Designing a minibinder against a Pseudanabaena GCN5-related N-acetyltransferase

The binder covers a patch of beta strands and neighboring loops on a GCN5-related N-acetyltransferase from Pseudanabaena sp. PCC 7367. This surface mixes aromatic and aliphatic side chains with several charged ones.

Target sequence: MAGKFMTSGELQVTAIATLNEAQMQDLQEIYKTTWWAKERQLPDINLMLQQCDIVVGLCELETNKLVGFTRVLTDYIYRAFIFDVIVAAEMRGKGLGTRLLREVLDHPRLQKVELFQLACLPDMVPFYAKVGFQISTAGMTGMFLKRNTSSNSLKNY

Starting binder, 66 residues: SEEEELAMLMFQQFMDLLEESFNDVFADGDGEDAEEKRQSFLKLYRKIMREFQSNKSFAPFFASFF

A model of the two together, with the target as the first chain:
Amino acid sequence: MAGKFMTSGELQVTAIATLNEAQMQDLQEIYKTTWWAKERQLPDINLMLQQCDIVVGLCELETNKLVGFTRVLTDYIYRAFIFDVIVAAEMRGKGLGTRLLREVLDHPRLQKVELFQLACLPDMVPFYAKVGFQISTAGMTGMFLKRNTSSNSLKNY
Amino acid sequence: SEEEELAMLMFQQFMDLLEESFNDVFADGDGEDAEEKRQSFLKLYRKIMREFQSNKSFAPFFASFF
């Protein structure tokens, strides 16, 4: 039998740059699935969002529910540090983490940035490597992506 | 705890990245762009330090690191 094709698998999400109050509540629920942010309260999330340079949210098209999130601290010219790359547990395995990173790397305000940096647990290295990040030291989980004159590495994921 | 060990590992990784970045930025000599690059990095560094000071997972390690 010829393989079934991908007619039902397309995820309908949109990228957003700011979160409304309901989406901040969705973010709090996503944070509850993390080990580093599971107890963040809404006032602290609101303050954190006000202090971020770039926010990327992914929302389900029909509900506007937030299902993916990341945030960036940057000088807009040389370096960007990526924090909190997270996807709602029920939406994992659908490419949303890659979409979040693509939104950051292709972000109009970050096109001068030469180096994107993050830290991750060792188990996440293969995921970030598929997007084009490299380990900065052997056995350490610091990773970076140095921007080049072509974005072809991003298109391979 | 396991979560405390993970937080320490992640904090150490971020601090290593910052140290590497600091050394890279401040090793480039005295070209015109060198000072602009240094000032841009220092503004970013302060923002990242604020992140670590305010994050419950990382704040306990901040004082012991410095």

The binder's first helix runs from target Trp35 past Ala119 and Leu121 toward Phe81 and Arg79, while its second lies along target Tyr78, Leu73 and Phe83. All structures and binding changes here come from computation, with nothing measured. Mutations always refer to the binder, and each variant is compared with the parent, the best design up to that point.

A27G changes a loop alanine with no steady target contact. Predicted binding is unchanged, and the parent stays. Glycine makes no contact either, so the lost methyl group probably matters little.

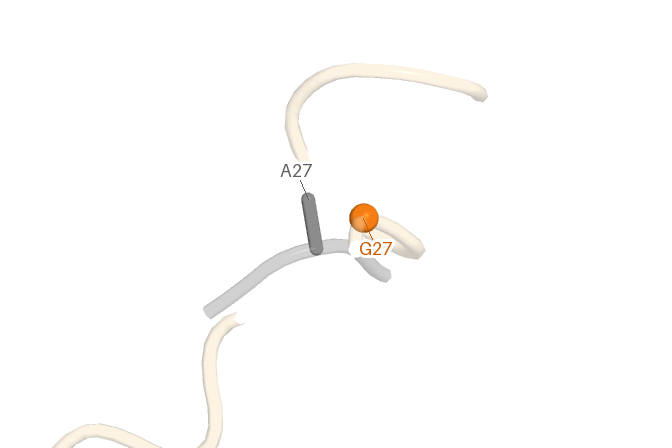
A27G has no target residue near enough to draw; close-ups show old side chains in gray, new ones in orange and target residues in blue. Each close-up shows one of several predicted models, with close polar atoms joined by dashes; the text goes by what most predictions agree on, which may be fewer bonds.

R50P/E51L alters the second helix, where Arg50 grazes target Gln51 and Glu51 pairs with target Arg71 while resting on Phe83. Computed binding goes down sharply, with no reliable pose, and the pair is dropped. Proline tends to break helices and leucine cannot form a salt bridge, so either could be responsible.

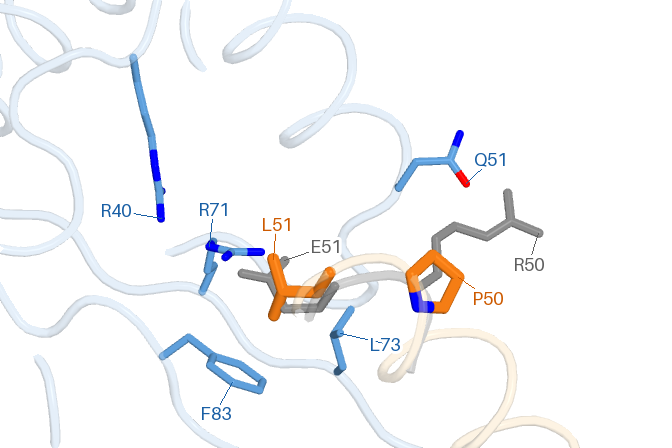
R50P/E51L with target Gln51, Arg71 and Phe83.

L9I/R50Q replaces two marginal contacts, Leu9 near target Leu121 and Pro122, and Arg50 near target Gln51. The variant scores level with the parent and is not kept. Neither new residue holds a steady contact. Arginine thus looks dispensable at 50, pointing to the proline or the loss of Glu51 in the previous variant.

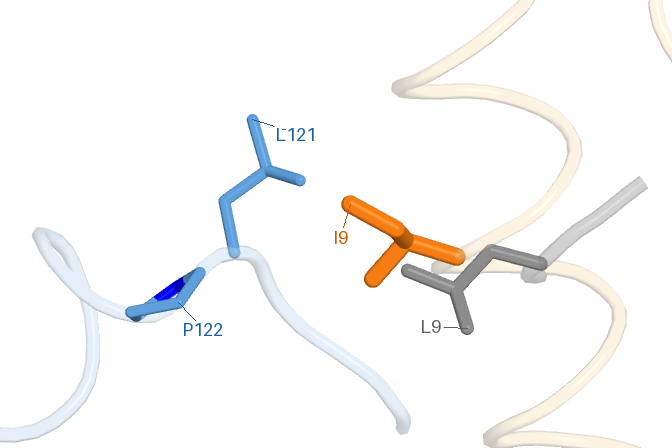
L9I beside target Leu121 and Pro122.

In E36R/S57M, Glu36 only brushes target Ile77 and Tyr78, while loop residue Ser57 lies against target Trp36 and hydrogen bonds to its backbone. Predicted binding is improved, making this the new parent. Met57 gives up the hydrogen bond but packs against both target Trp35 and Trp36; binder Arg36 remains peripheral. A flexible, nonpolar chain suits tryptophan rings, though neither mutation is tested alone.

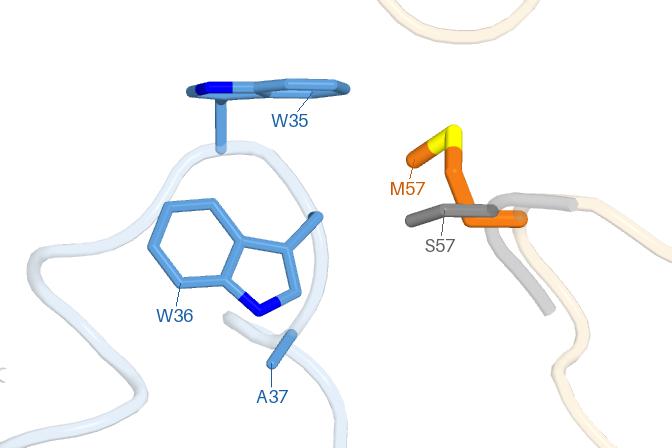
S57M with target Trp35 and Trp36.

S40R/M57R changes Ser40, which sits against target Asp75 and Tyr78, and the methionine on the tryptophan pair. There is no real change in computed binding, so the parent stands. Binder Arg40 hydrogen bonds to the backbone of target Asp75. Arg57 bonds to the backbone of target Trp35 and pairs with Glu39, but also approaches the positive Lys38, so benefits and costs may cancel.

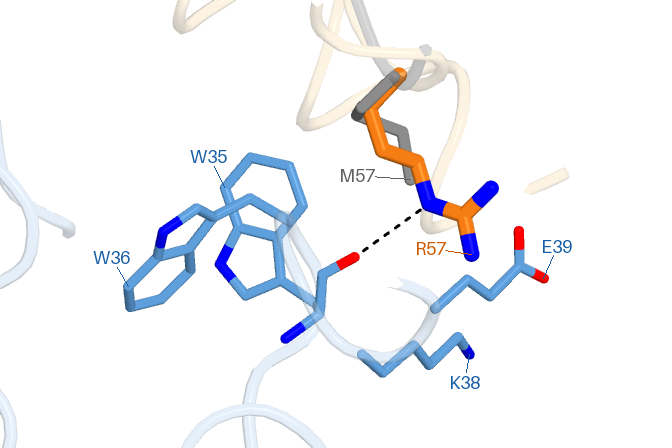
M57R among target Trp35, Trp36, Lys38 and Glu39.

M10K/D24E involves Met10, nestled among target Trp35, Ala119, Cys120 and Leu121, and Asp24, which forms a salt bridge with target Arg79. The variant is predicted to bind more weakly and is set aside. Glu24 preserves the bridge, whereas Lys10 touches only Trp35. A charge in this nonpolar pocket is the likelier problem.

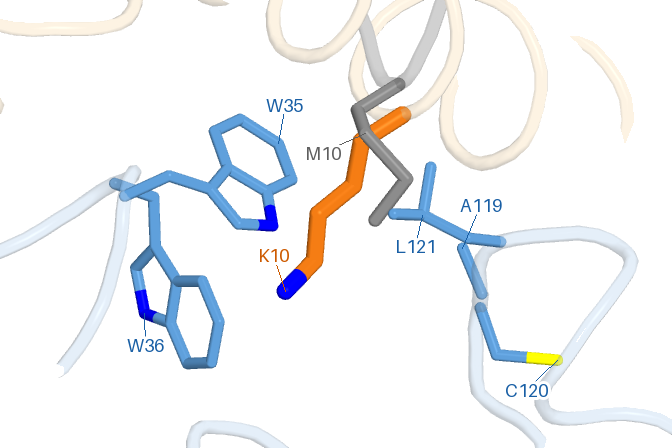
M10K with target Trp35, Ala119, Cys120 and Leu121.

N55Q/M57F changes Asn55, at the fringe of target Trp36 and Arg40, along with Met57 on the two tryptophans. It scores below the parent and goes no further. Gln55 gains a hydrogen bond to target Arg40 and Phe57 still meets both rings, so the contacts leave the result unexplained.

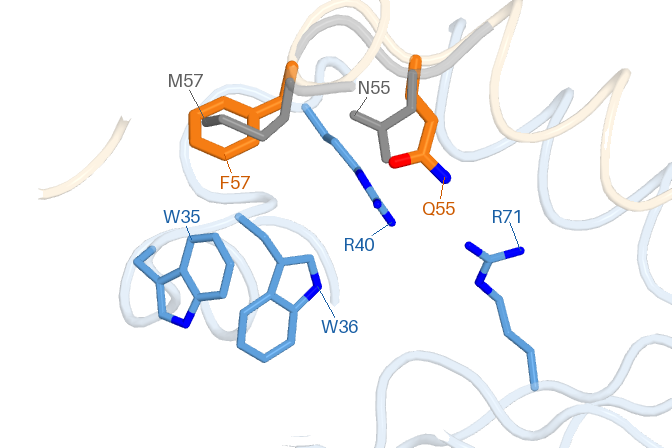
N55Q/M57F with target Trp35, Trp36 and Arg40.

D16L/L17K/K37M replaces Asp16, which has no steady partner, Leu17, which lies on target Phe81, Leu118 and Ala119, and Lys37, which rests on target Tyr78. A large predicted loss rules the variant out. No dependable pose emerges. Burying lysine in Leu17's hydrophobic site is a plausible cause, but the other mutations may contribute.

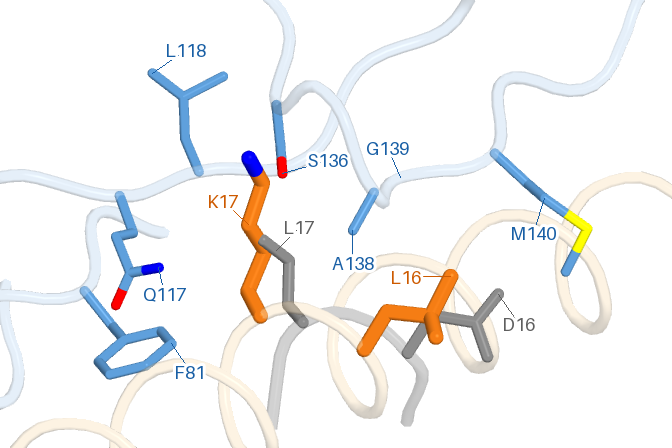
D16L/L17K near target Phe81, Gln117 and Leu118.

F14M/D16S/M57S changes Phe14, on target Phe83 and Ala119, the unengaged Asp16, and Met57 on the tryptophans. Computed binding holds steady, and the parent is retained. Met14 contacts target Phe81 and Phe83, Ser16 stays free, and Ser57 recovers its bond to the backbone of target Trp36. Binder Ala7 and Leu9 also pick up contacts. Apparently neither Phe14 nor Met57 is essential in this combination.

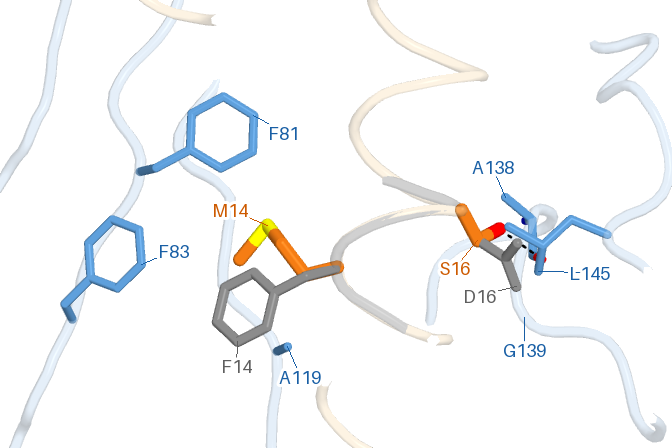
F14M/D16S near target Phe81, Phe83 and Ala119, with the old binder overlaid on the new pose.

Q13R/L44K takes Gln13, which touches target Thr141 and bonds to the backbone of Met140, and Leu44, seated among target Leu73, Thr74, Asp75, Arg79 and Phe81. This variant scores far below the parent and is discarded. Its pose is uncertain, but lysine at 44 would bring a charge into a tightly packed site beside a target arginine, a likely penalty.

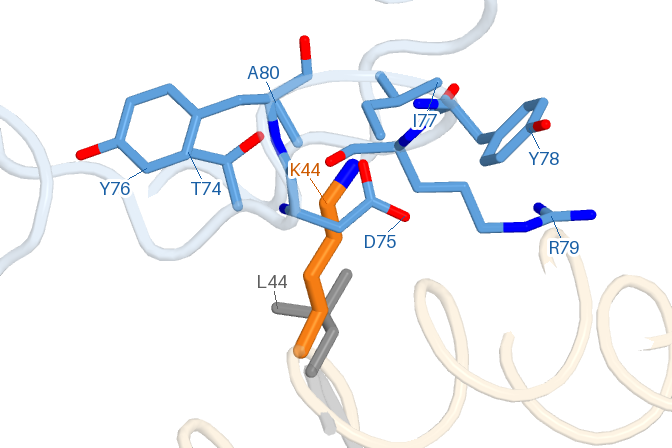
L44K, laid onto the parent's pose, with target Thr74, Asp75 and Arg79.

F52L shrinks a second-helix residue that has no steady contact with the target. Computed binding goes up, and the variant becomes the parent. Leu52 makes no steady contact either, so the interface offers no explanation; an effect on the binder's own packing is possible.

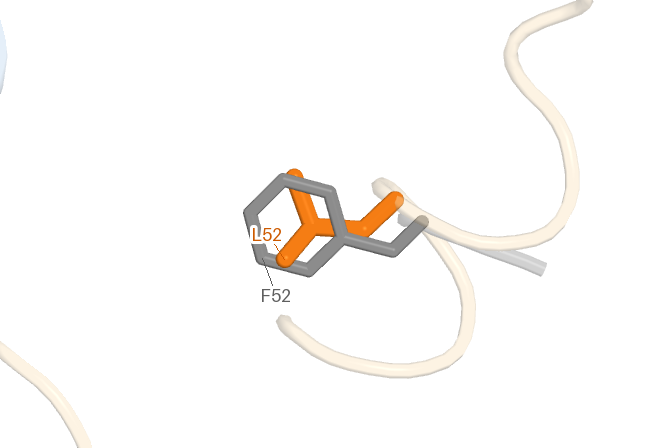
F52L, with no target residue close enough to show.

M10L/L17M exchanges two hydrophobic residues: Met10 in the pocket between target Trp35 and Leu121, and Leu17 on target Phe81, Leu118, Ala119 and Gly142. The result is a predicted gain, and both mutations are carried forward. Leu10 keeps the same partners, Met17 keeps all but Gly142, and binder Glu3 and Ala7 now pack against target Trp35. The pair may seat the first helix better while keeping both sites nonpolar.

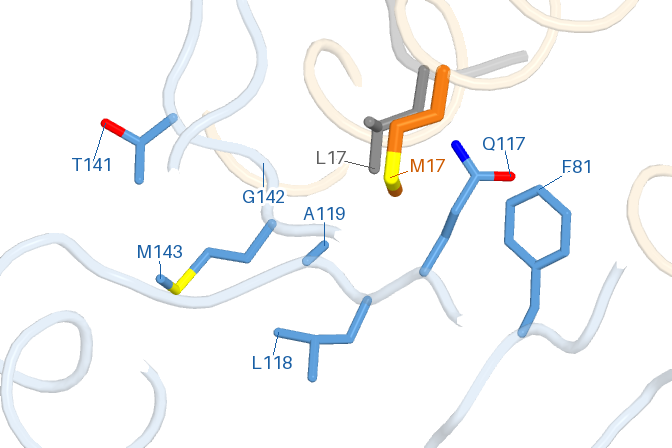
L17M with target Phe81, Leu118, Ala119 and Gly142.

L6N puts a polar residue where Leu6 meets target Trp35 and Leu121. Predicted binding is essentially unchanged, leaving the parent in place. Asn6 touches the same residues, although binder Ser21 loses its hydrogen bond to target Gln117. Position 6 may be exposed enough to tolerate an amide.

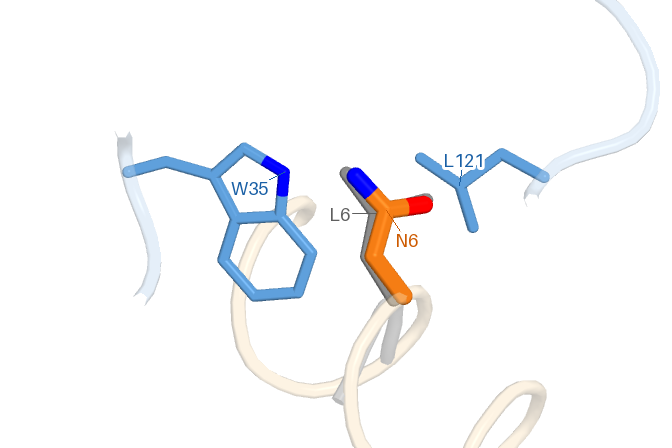
L6N beside target Trp35 and Leu121.

D16A/S54Q/M57S changes Asp16, now against target Met140, Ser54, which has no steady partner, and Met57 on the tryptophans. Predicted binding is reduced, so none is adopted. Ala16 keeps its contact, Gln54 grazes target Gln51, and Ser57 bonds to the backbone of target Trp36 without packing on either ring. The lost packing may matter, but M57S was tolerated in an earlier combination and cannot simply take the blame.

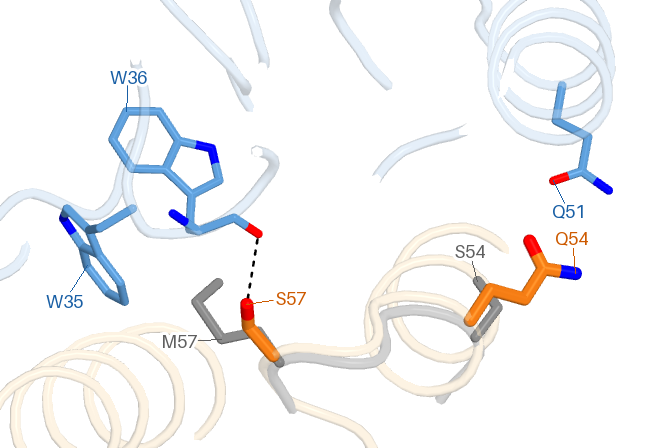
S54Q/M57S with target Trp35, Trp36 and Gln51.

L9I/Q13R acts on Leu9, now touching target Pro122 and Met140, and Gln13, which fits against target Ala119, Met140 and Gly142 and bonds to the backbone of Cys120. Computed binding goes down, and the parent stays. Ile9 shifts to target Leu121, while Arg13 moves to Pro122 and bonds to the Met140 backbone instead. Since L9I was tolerated in an earlier variant, arginine's fit in the glutamine's niche is the stronger suspect.

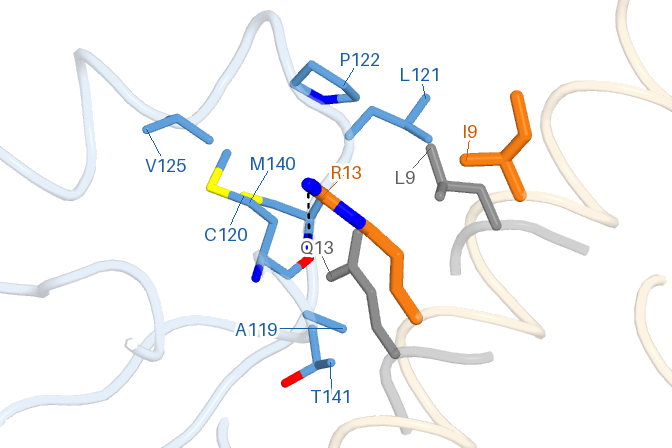
L9I/Q13R with target Cys120, Leu121, Pro122 and Met140.

E3L/K47R changes two salt-bridging residues. Glu3 pairs with target Lys38 and rests on Trp35; Lys47 pairs with target Asp53 and bonds to the backbone of Thr74. The variant is predicted to bind more weakly and is not pursued. Leu3 keeps only the ring contact, and Arg47 retains its bridge but switches its backbone bond to target Gln51. Binder Gln13 also loses its bond to target Cys120, so the cost may be spread over several sites.

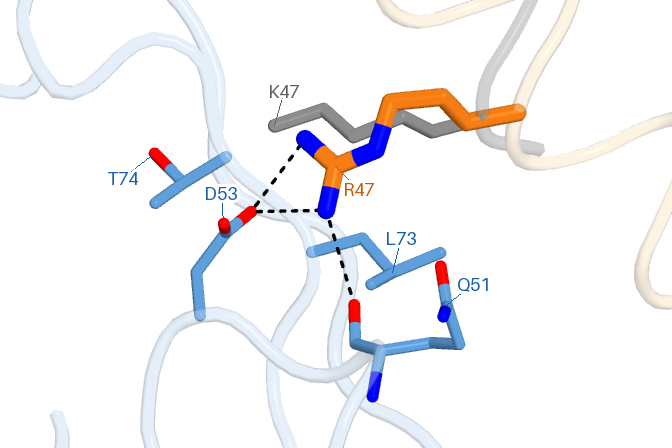
K47R with target Gln51, Asp53 and Thr74.

F14I/S21W/R36E changes Phe14, on target Phe83 and Ala119, Ser21, which hydrogen bonds to target Arg79 and Gln117, and binder Arg36, which skims target Tyr78. It scores above the parent and replaces it. Ile14 touches only Ala119, the restored Glu36 stays peripheral, and Trp21 packs against Arg79. The serine's hydrogen bonds disappear, as does the bridge from binder Asp24 to Arg79. An indole against arginine could compensate through a cation–pi interaction, though no mutation is isolated here.

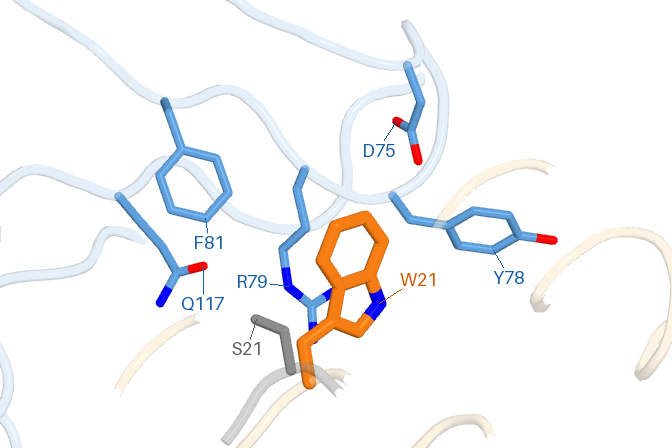
S21W with target Arg79, Phe81 and Gln117.

K37R swaps the lysine lying on target Tyr78 for another positive residue. Computed binding stays about the same, and the parent is kept. Arg37 rests on the same ring, which seems to accept either long side chain, and binder Trp21 gains a contact with target Phe81.

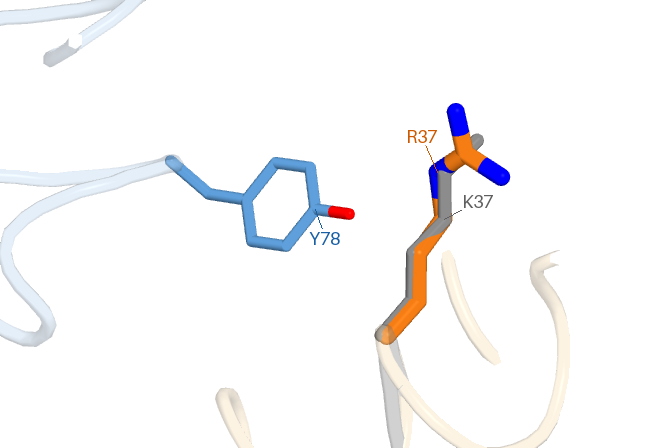
K37R against target Tyr78.

The best design overall is the F14I/S21W/R36E variant, which differs from the start by M10L/F14I/L17M/S21W/F52L/S57M. It is predicted to bind far more tightly than the starting binder, with a confidently modelled interface.

Final sequence: SEEEELAMLLFQQIMDMLEEWFNDVFADGDGEDAEEKRQSFLKLYRKIMRELQSNKMFAPFFASFF

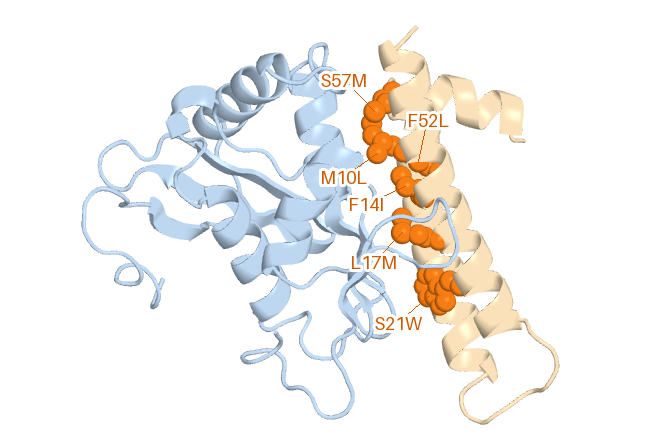
The final complex, with the target in pale blue, the binder in pale orange and side chains that differ from the start as orange spheres.

For this target, the predictions favor a hydrophobic center: leucine at binder position 10 between target Trp35 and Leu121, methionine at 17 over target Phe81 and Leu118, and leucine at 44 by target Leu73 and Phe81. Position 14 accepts several nonpolar shapes. The best combination also has tryptophan at 21 against target Arg79, methionine at 57 on target Trp35 and Trp36, and leucine at 52 away from the interface.

Around that center, they favor keeping binder Gln13 by the backbone of target Cys120, and the salt bridges from binder Glu3, Lys47 and Glu51 to target Lys38, Asp53 and Arg71, respectively. Binder positions 6, 27 and 37 tolerate the changes tried. Avoid lysine at 10, 17 or 44, arginine at 13 and proline within the second helix, remembering that each appears only alongside other mutations. Extra polar contacts at the rim do not by themselves assure better predicted binding.